A binder to this site on the DUF4280 domain-containing protein has to grip a chemically mixed surface, where proline-rich loops adjoin short strands and nonpolar side chains lie among amides and backbone groups. All the structures and binding effects described here were predicted by computation, and none was measured.

The target sequence: MSGFLLNTGSTLLCPHAGQVSIITTNVRVKVDGQPAVTFSDTYLVSGCPFTIPPSKPQPCVKVQWLVPATRVRVGGQPVLLQSSSGLCQSAEQIPQGPPNVVMTQVRVKGT

The starting nanobody (VHH): QVQLQESGGGLVQPGGSLRLSCAASGTDFEYYAQGWYRQAPGKERELVASINNYGRARYAESVEGRFTISRDNVKNTLYLQMNSLKPEDTAMYYCRDYLTQSWGQGTQVTVSS

Predicted complex (target, then binder):
């Protein structure tokens, strides 16, 4: 699957519109002016409002990626693409649904 | 099966207003976030606004202050109120459900004098 690369400026949301923060050690390889992000980087969710009805909180707290790029790598790690698949998870590691890439750079595609 | 149906698009003069609707069925609408997106010819589809299940909204900078996203959980309907429309807002507008990642068919908005 091809798609535009994610970088530290990409906007990702959980299925409940919690914001994903990307923590990477890559400072060298940039895509559209910001560091590319990889399968091994850390993806944390904040501000997820999800509760199990009637009121038990079970917010998304992290993203676990499943299918990264197959060819493009940074520091030996596959990059992530807008077409990459993963799961947002609660603190108990219960799947909450996919991450949604709602914005990323549009200059560089990969596979 | 999730179905999303947009309506409310049309031709409008600059400075005018439109209200888009997206009727959803086959989804747990009240528990998940949704968004409005748009795609102009030759451009990538871009986020316009998103809203979580409690009504907290996020907007693209280009529409903030002019557009308002809202939702009606009784009717399972997502809305986009578009005011002070500009020619640059001309696009096909789509709604999206963030759990299923489904898209609607789109509704055309054309802003021209």
């Amino acid at each position: 699957m091809s798609g535009f690369l994610l970088n530290t400026g990409s906007t990702l949301l959980c299925p409940h519109a919690g914001q994903v923060s990307i923590i990477t050690t890559n400072v060298r390889v940039k895509v559209d002016g910001q560091p590319a992000v990889t399968f091994s980087d850390t993806y944390l969710v904040s501000g997820c409002p999800f509760t199990i009805p009637p009121s038990k909180p079970q917010p998304c707290v992290k993203v676990q990626w499943l299918v990264p790029a197959t060819r493009v790598r940074v520091g030996g790690q596959p990059v992530l693409l807008q077409s990459s698949s993963g799961l947002c998870q609660s603190a108990e590691q219960i799947p909450q649904g996919p991450p949604n890439v709602v914005m990323t750079q549009v200059r560089v595609k990969g596979t | 099966q999730v179905q999303l149906q947009e309506s409310g698009g049309g031709l409008v003069q600059p400075g005018g207003s439109l209200r888009l609707s997206c009727a959803a069925s086959g989804t747990d609408f009240e528990y998940y976030a949704q968004g409005w997106y748009r795609q102009a010819p030759g451009k990538e589809r871009e986020l316009v606004a998103s809203i979580n299940n409690y009504g907290r909204a996020r907007y693209a900078e280009s529409v903030e202050g002019r557009f308002t996203i809202s939702r009606d959980n009784v009717k399972n309907t997502l809305y986009l109120q578009m005011n002070s429309l500009k020619p640059e807002d001309t696009a096909m507008y789509y709604c999206r459900d963030y759990l299923t990642q489904s898209w609607g068919q789109g509704t055309q908005v054309t802003v021209s004098s």

Numbering runs sequentially along each chain and follows no antibody scheme. Mutations were always in the binder, and each candidate was built on and compared with the best design so far, the incumbent.

## Candidate 1: CDR3, position 99

Leu99Arg made the nanobody far less likely to bind, by the model. Leucine had only grazed the target's Pro15, Gln96, Gly97 and Pro98, yet with arginine the complex could not be placed reliably. A long, charged side chain may have suited this uncharged patch poorly.

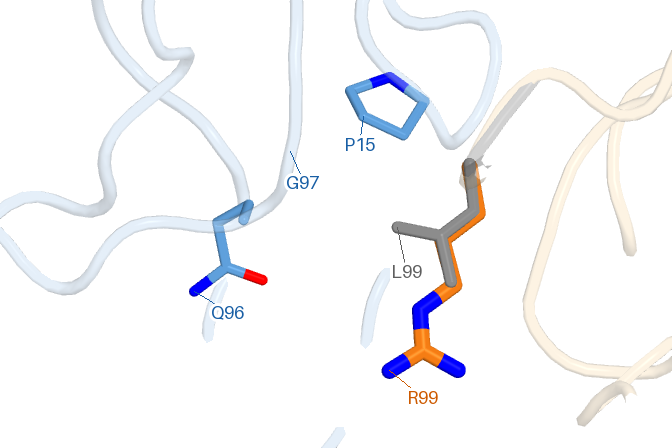
Leu99Arg beside the target's Pro15, Gln96 and Gly97, with the old side chain gray, the new one orange and target residues blue. Throughout, dashed lines are the polar contacts of just the one model drawn; the text counts only contacts that most of the models share.

## Candidate 2: CDR2, position 58

Arg58His was far inferior by the score. Arginine had hydrogen-bonded to the target's Gln19, and histidine left no dependable binding geometry. The shorter, mostly neutral imidazole probably could not match arginine's reach.

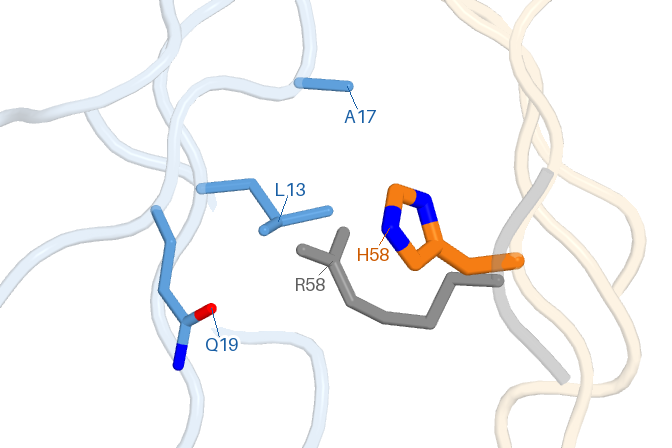
Arg58His with the target's Leu13, Ala17 and Gln19.

## Candidate 3: CDR3, position 98

Tyr98Phe was superior by the score and became the incumbent. Like tyrosine, phenylalanine lay against the target's Pro15 and Asn100 and made a backbone hydrogen bond to Asn100, but it also reached the target's Leu13. Shedding the hydroxyl apparently let the ring settle against nonpolar surface.

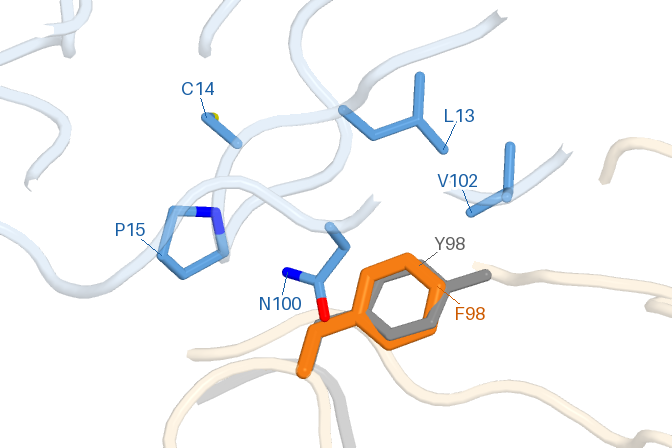
Tyr98Phe among the target's Leu13, Cys14, Pro15, Asn100 and Val102.

## Candidate 4: CDR2, position 58

With Arg58Tyr, binding became much less likely by the model. In place of arginine's hydrogen bond to the target's Gln19, there was no trustworthy pose at all. Tyrosine can donate a hydrogen bond too, but its rigid, neutral ring was evidently a poor substitute for a flexible cation.

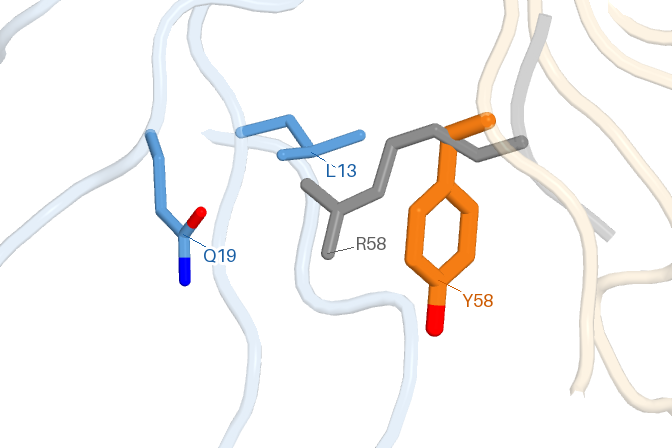
Arg58Tyr near the target's Leu13 and Gln19.

## Candidate 5: CDR3, position 99

Leu99Tyr proved superior by the score and was carried forward alongside Phe98. Leucine's glancing contacts gave way to firmer ones with the target's Gln96 and Gly97. Glycine leaves its backbone exposed, and a flat ring plausibly covered it better than a branched side chain.

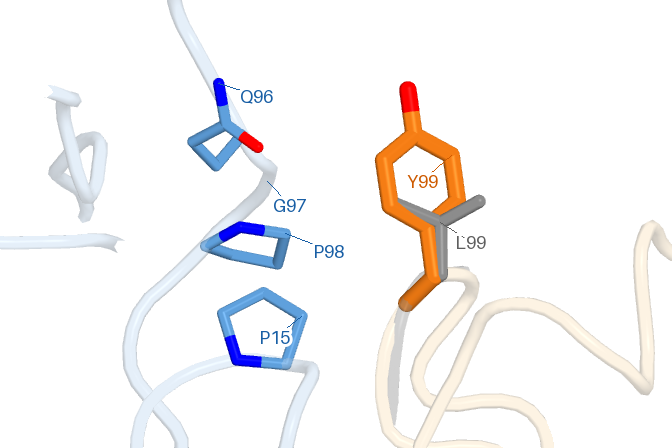
Leu99Tyr with the target's Pro15, Gln96, Gly97 and Pro98.

## Candidate 6: CDR2, position 54

Tyr54His left the score essentially unchanged, so the incumbent stood. Histidine still rested on the target's Pro49 but lacked tyrosine's hydrogen bond to that residue's backbone, which suggested that the bond contributed little.

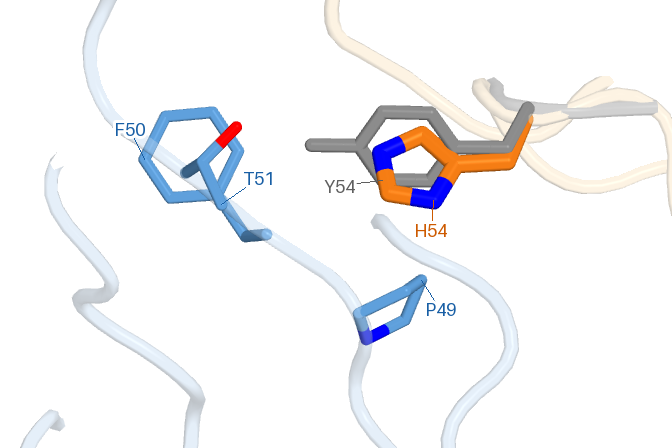
Tyr54His beside the target's Pro49, Phe50 and Thr51.

## Candidate 7: CDR2, position 58

Arg58Ser gave a candidate far inferior by the score. In this incumbent arginine only brushed the target's Gln19, and serine made no persistent contact. So faint a contact did not explain so large a loss, though arginine's length or charge may have mattered in other ways.

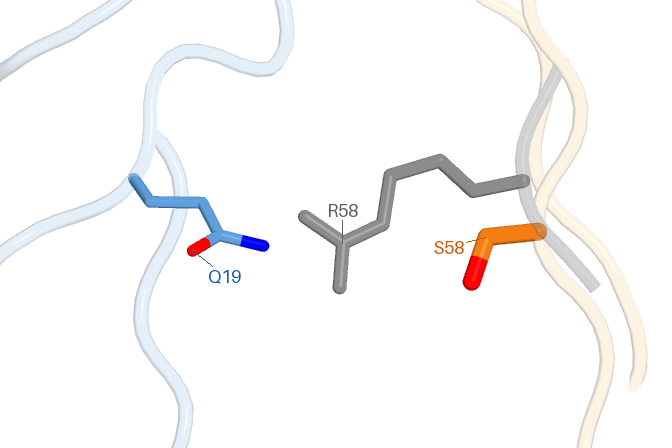
Arg58Ser near the target's Gln19.

## Candidate 8: CDR1, position 33

Ala33Val was much less likely to bind, by the model. Valine retained alanine's backbone-to-backbone hydrogen bond with the target's Pro15 and its contacts with His16 and Ala17, and it now also leaned on Pro15. The binder's Phe98 even gained the target's Val102, and its Tyr99 gained Pro15. These additions did not account for the decline, but a β-branched side chain may have crowded a close backbone approach.

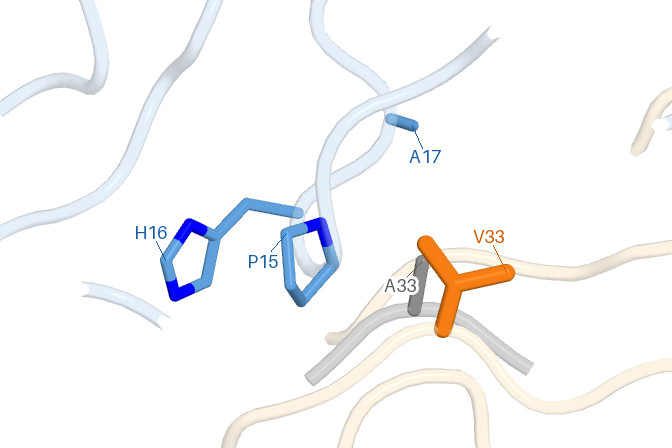
Ala33Val against the target's Pro15, His16 and Ala17.

## Candidate 9: CDR2, position 50

By the model, Ser50Leu made binding more likely, and it joined Phe98 and Tyr99 in the incumbent. Serine had made no lasting contact, whereas leucine reached the target's Leu13, presumably extending the hydrophobic cluster around the binder's Phe98. That ring now also met the target's Val102, and the binder's Arg58 hydrogen-bonded to the backbone of the target's Ala17, so some of the benefit may have been indirect.

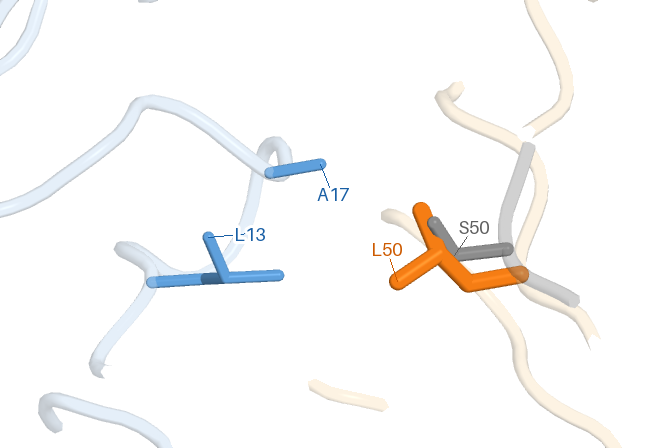
Ser50Leu with the target's Leu13 and Ala17.

## Candidate 10: CDR1, position 33

Ala33Gln came out far inferior by the score. Alanine had sat against the target's His16 and Ala17 while bonding to the backbone of Pro15, but glutamine yielded no credible complex. Together with valine, this pointed to room for little more than a methyl group.

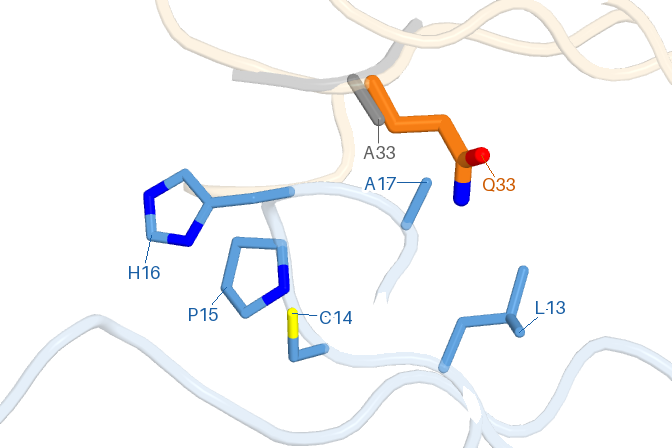
Ala33Gln along the target's Leu13, Cys14, Pro15, His16 and Ala17.

## Candidate 11: CDR3, position 99

Tyr99Phe was about as likely to bind as the incumbent, by the model, and tyrosine stayed. Both rings covered the target's Gln96 and Gly97, so the aromatic face seemed to do the work and the hydroxyl looked dispensable.

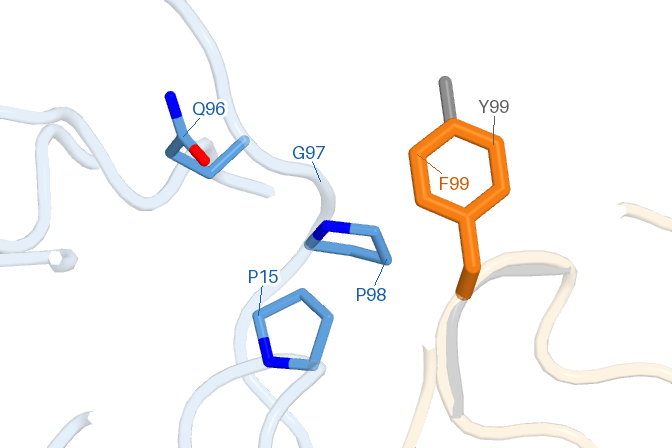
Tyr99Phe with the target's Pro15, Gln96, Gly97 and Pro98.

## Candidate 12: CDR3, position 98

The reversion Phe98Tyr was inferior by the score. Tyrosine kept the target's Pro15, Asn100 and Val102, along with the backbone hydrogen bond to Asn100, but lost Leu13. This mirrored the earlier exchange and strengthened the inference that a hydroxyl hindered the ring's fit.

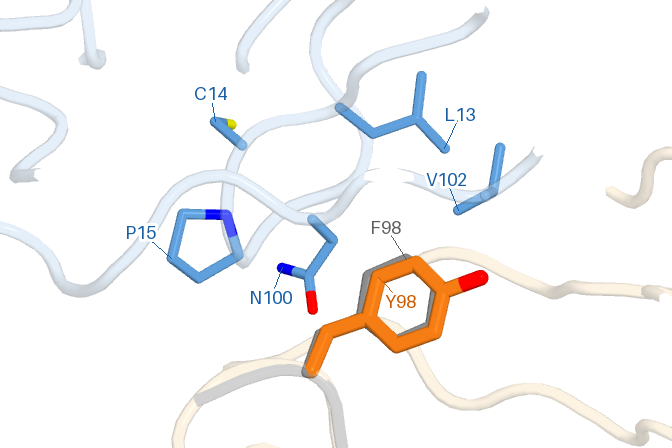
Phe98Tyr among the target's Leu13, Cys14, Pro15, Asn100 and Val102.

## Candidate 13: CDR3, position 98

After Phe98Gln, the model found binding far less likely. Glutamine held on to the target's Pro15 and Asn100, backbone bond included, but gave up both Leu13 and Val102. Elsewhere the binder's Arg58 lost its bond to the target's Ala17, while its Leu50 picked up Ala17 and its Tyr99 picked up Pro15. A slim polar amide probably could not replace the ring's hydrophobic bulk.

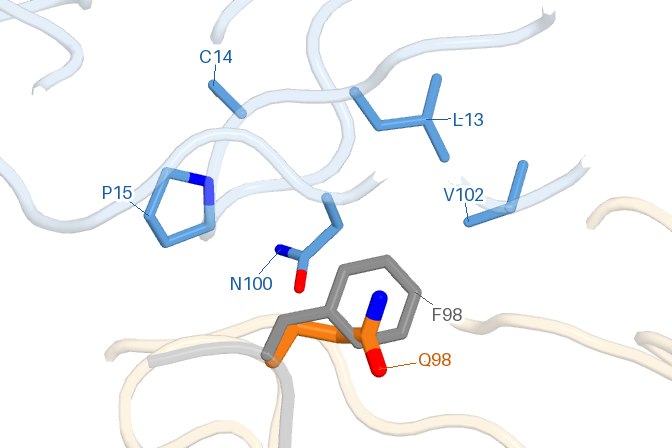
Phe98Gln among the target's Leu13, Cys14, Pro15, Asn100 and Val102.

## Candidate 14: CDR1, position 32

Tyr32His ranked as inferior by the score. Tyrosine had lain firmly against the target's Pro15 and His16, which histidine merely skimmed, although the binder's Tyr99 gained contact with Pro15. The smaller, more polar ring seemed to cover this loop less well.

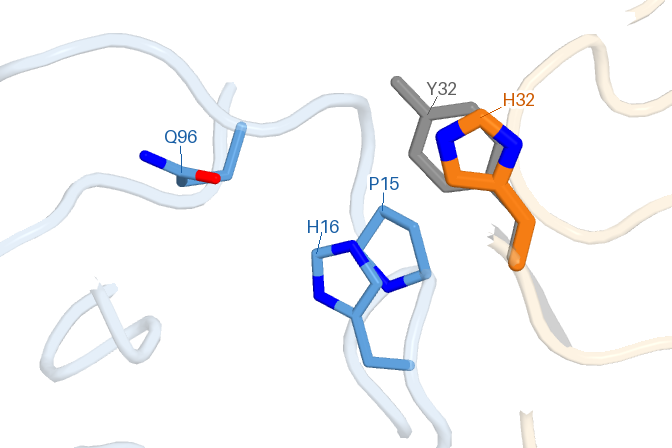
Tyr32His beside the target's Pro15, His16 and Gln96.

## Candidate 15: CDR2, position 54

Tyr54Arg scored level with the incumbent and was not adopted. Here tyrosine had touched the target's Pro49 and hydrogen-bonded to the backbone and side chain of Thr51. Arginine kept the Pro49 contact and bonded to that proline's backbone instead. As with histidine, the exact polar partner appeared unimportant.

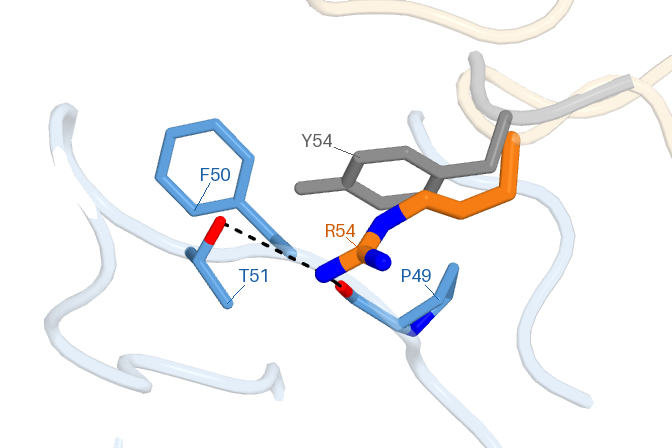
Tyr54Arg beside the target's Pro49, Phe50 and Thr51.

## Candidate 16: CDR3, position 99

Tyr99Arg left the nanobody much less likely to bind, by the model. Tyrosine had spanned the target's Gln96 and Gly97, while arginine contacted only Gly97. Since arginine had also fared badly against the lightly engaged leucine, its charge or flexibility probably cost something beyond the missing contact.

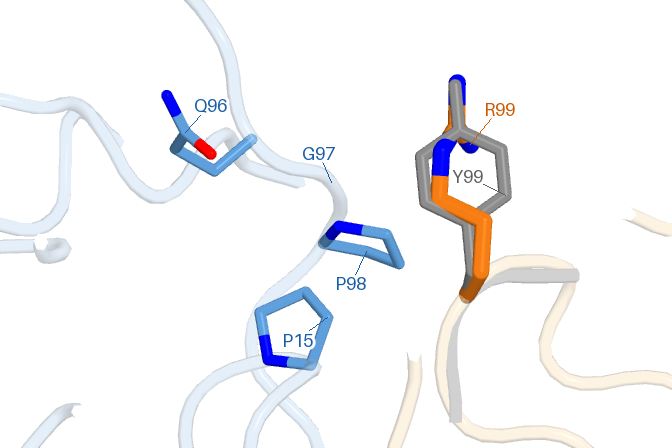
Tyr99Arg with the target's Pro15, Gln96, Gly97 and Pro98.

## The final design and the target's preferences

The best design was candidate 9, carrying Ser50Leu + Tyr98Phe + Leu99Tyr. It was far superior to the start by the score, and its interface was predicted with confidence.

The final sequence: QVQLQESGGGLVQPGGSLRLSCAASGTDFEYYAQGWYRQAPGKERELVALINNYGRARYAESVEGRFTISRDNVKNTLYLQMNSLKPEDTAMYYCRDFYTQSWGQGTQVTVSS

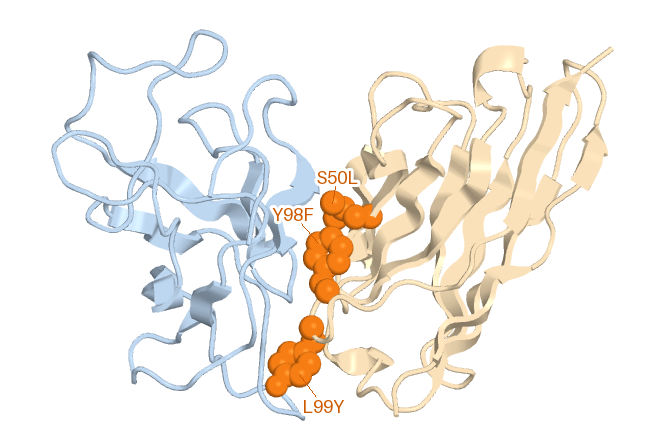
The final complex, with the target pale blue, the binder pale orange and the side chains that differ from the start as orange spheres.

In that model, the binder's Tyr31 met the target's Phe50, Glu44 met Phe4 and Val106, and Leu47 met Val102. The binder's Gln101 lay against the target's Pro98 and hydrogen-bonded to Asn100 and the backbone of Pro99. These binder positions were never mutated, so their preferences remained unknown.

The predictions favored a hydrophobic center, with the binder's Phe98 across the target's Leu13, Pro15, Asn100 and Val102, and its Leu50 also on Leu13. Around it they favored an aromatic ring, tyrosine or phenylalanine, at binder position 99 over the target's Gln96 and Gly97, tyrosine at 32 against Pro15 and His16, a small alanine at 33 for the backbone pairing with Pro15, and a long, charged arginine at 58 near Ala17 and Gln19. Position 54 accepted tyrosine, histidine or arginine. They disfavored polar groups at 98, arginine at 99, histidine at 32, added bulk at 33 and every replacement tried for Arg58.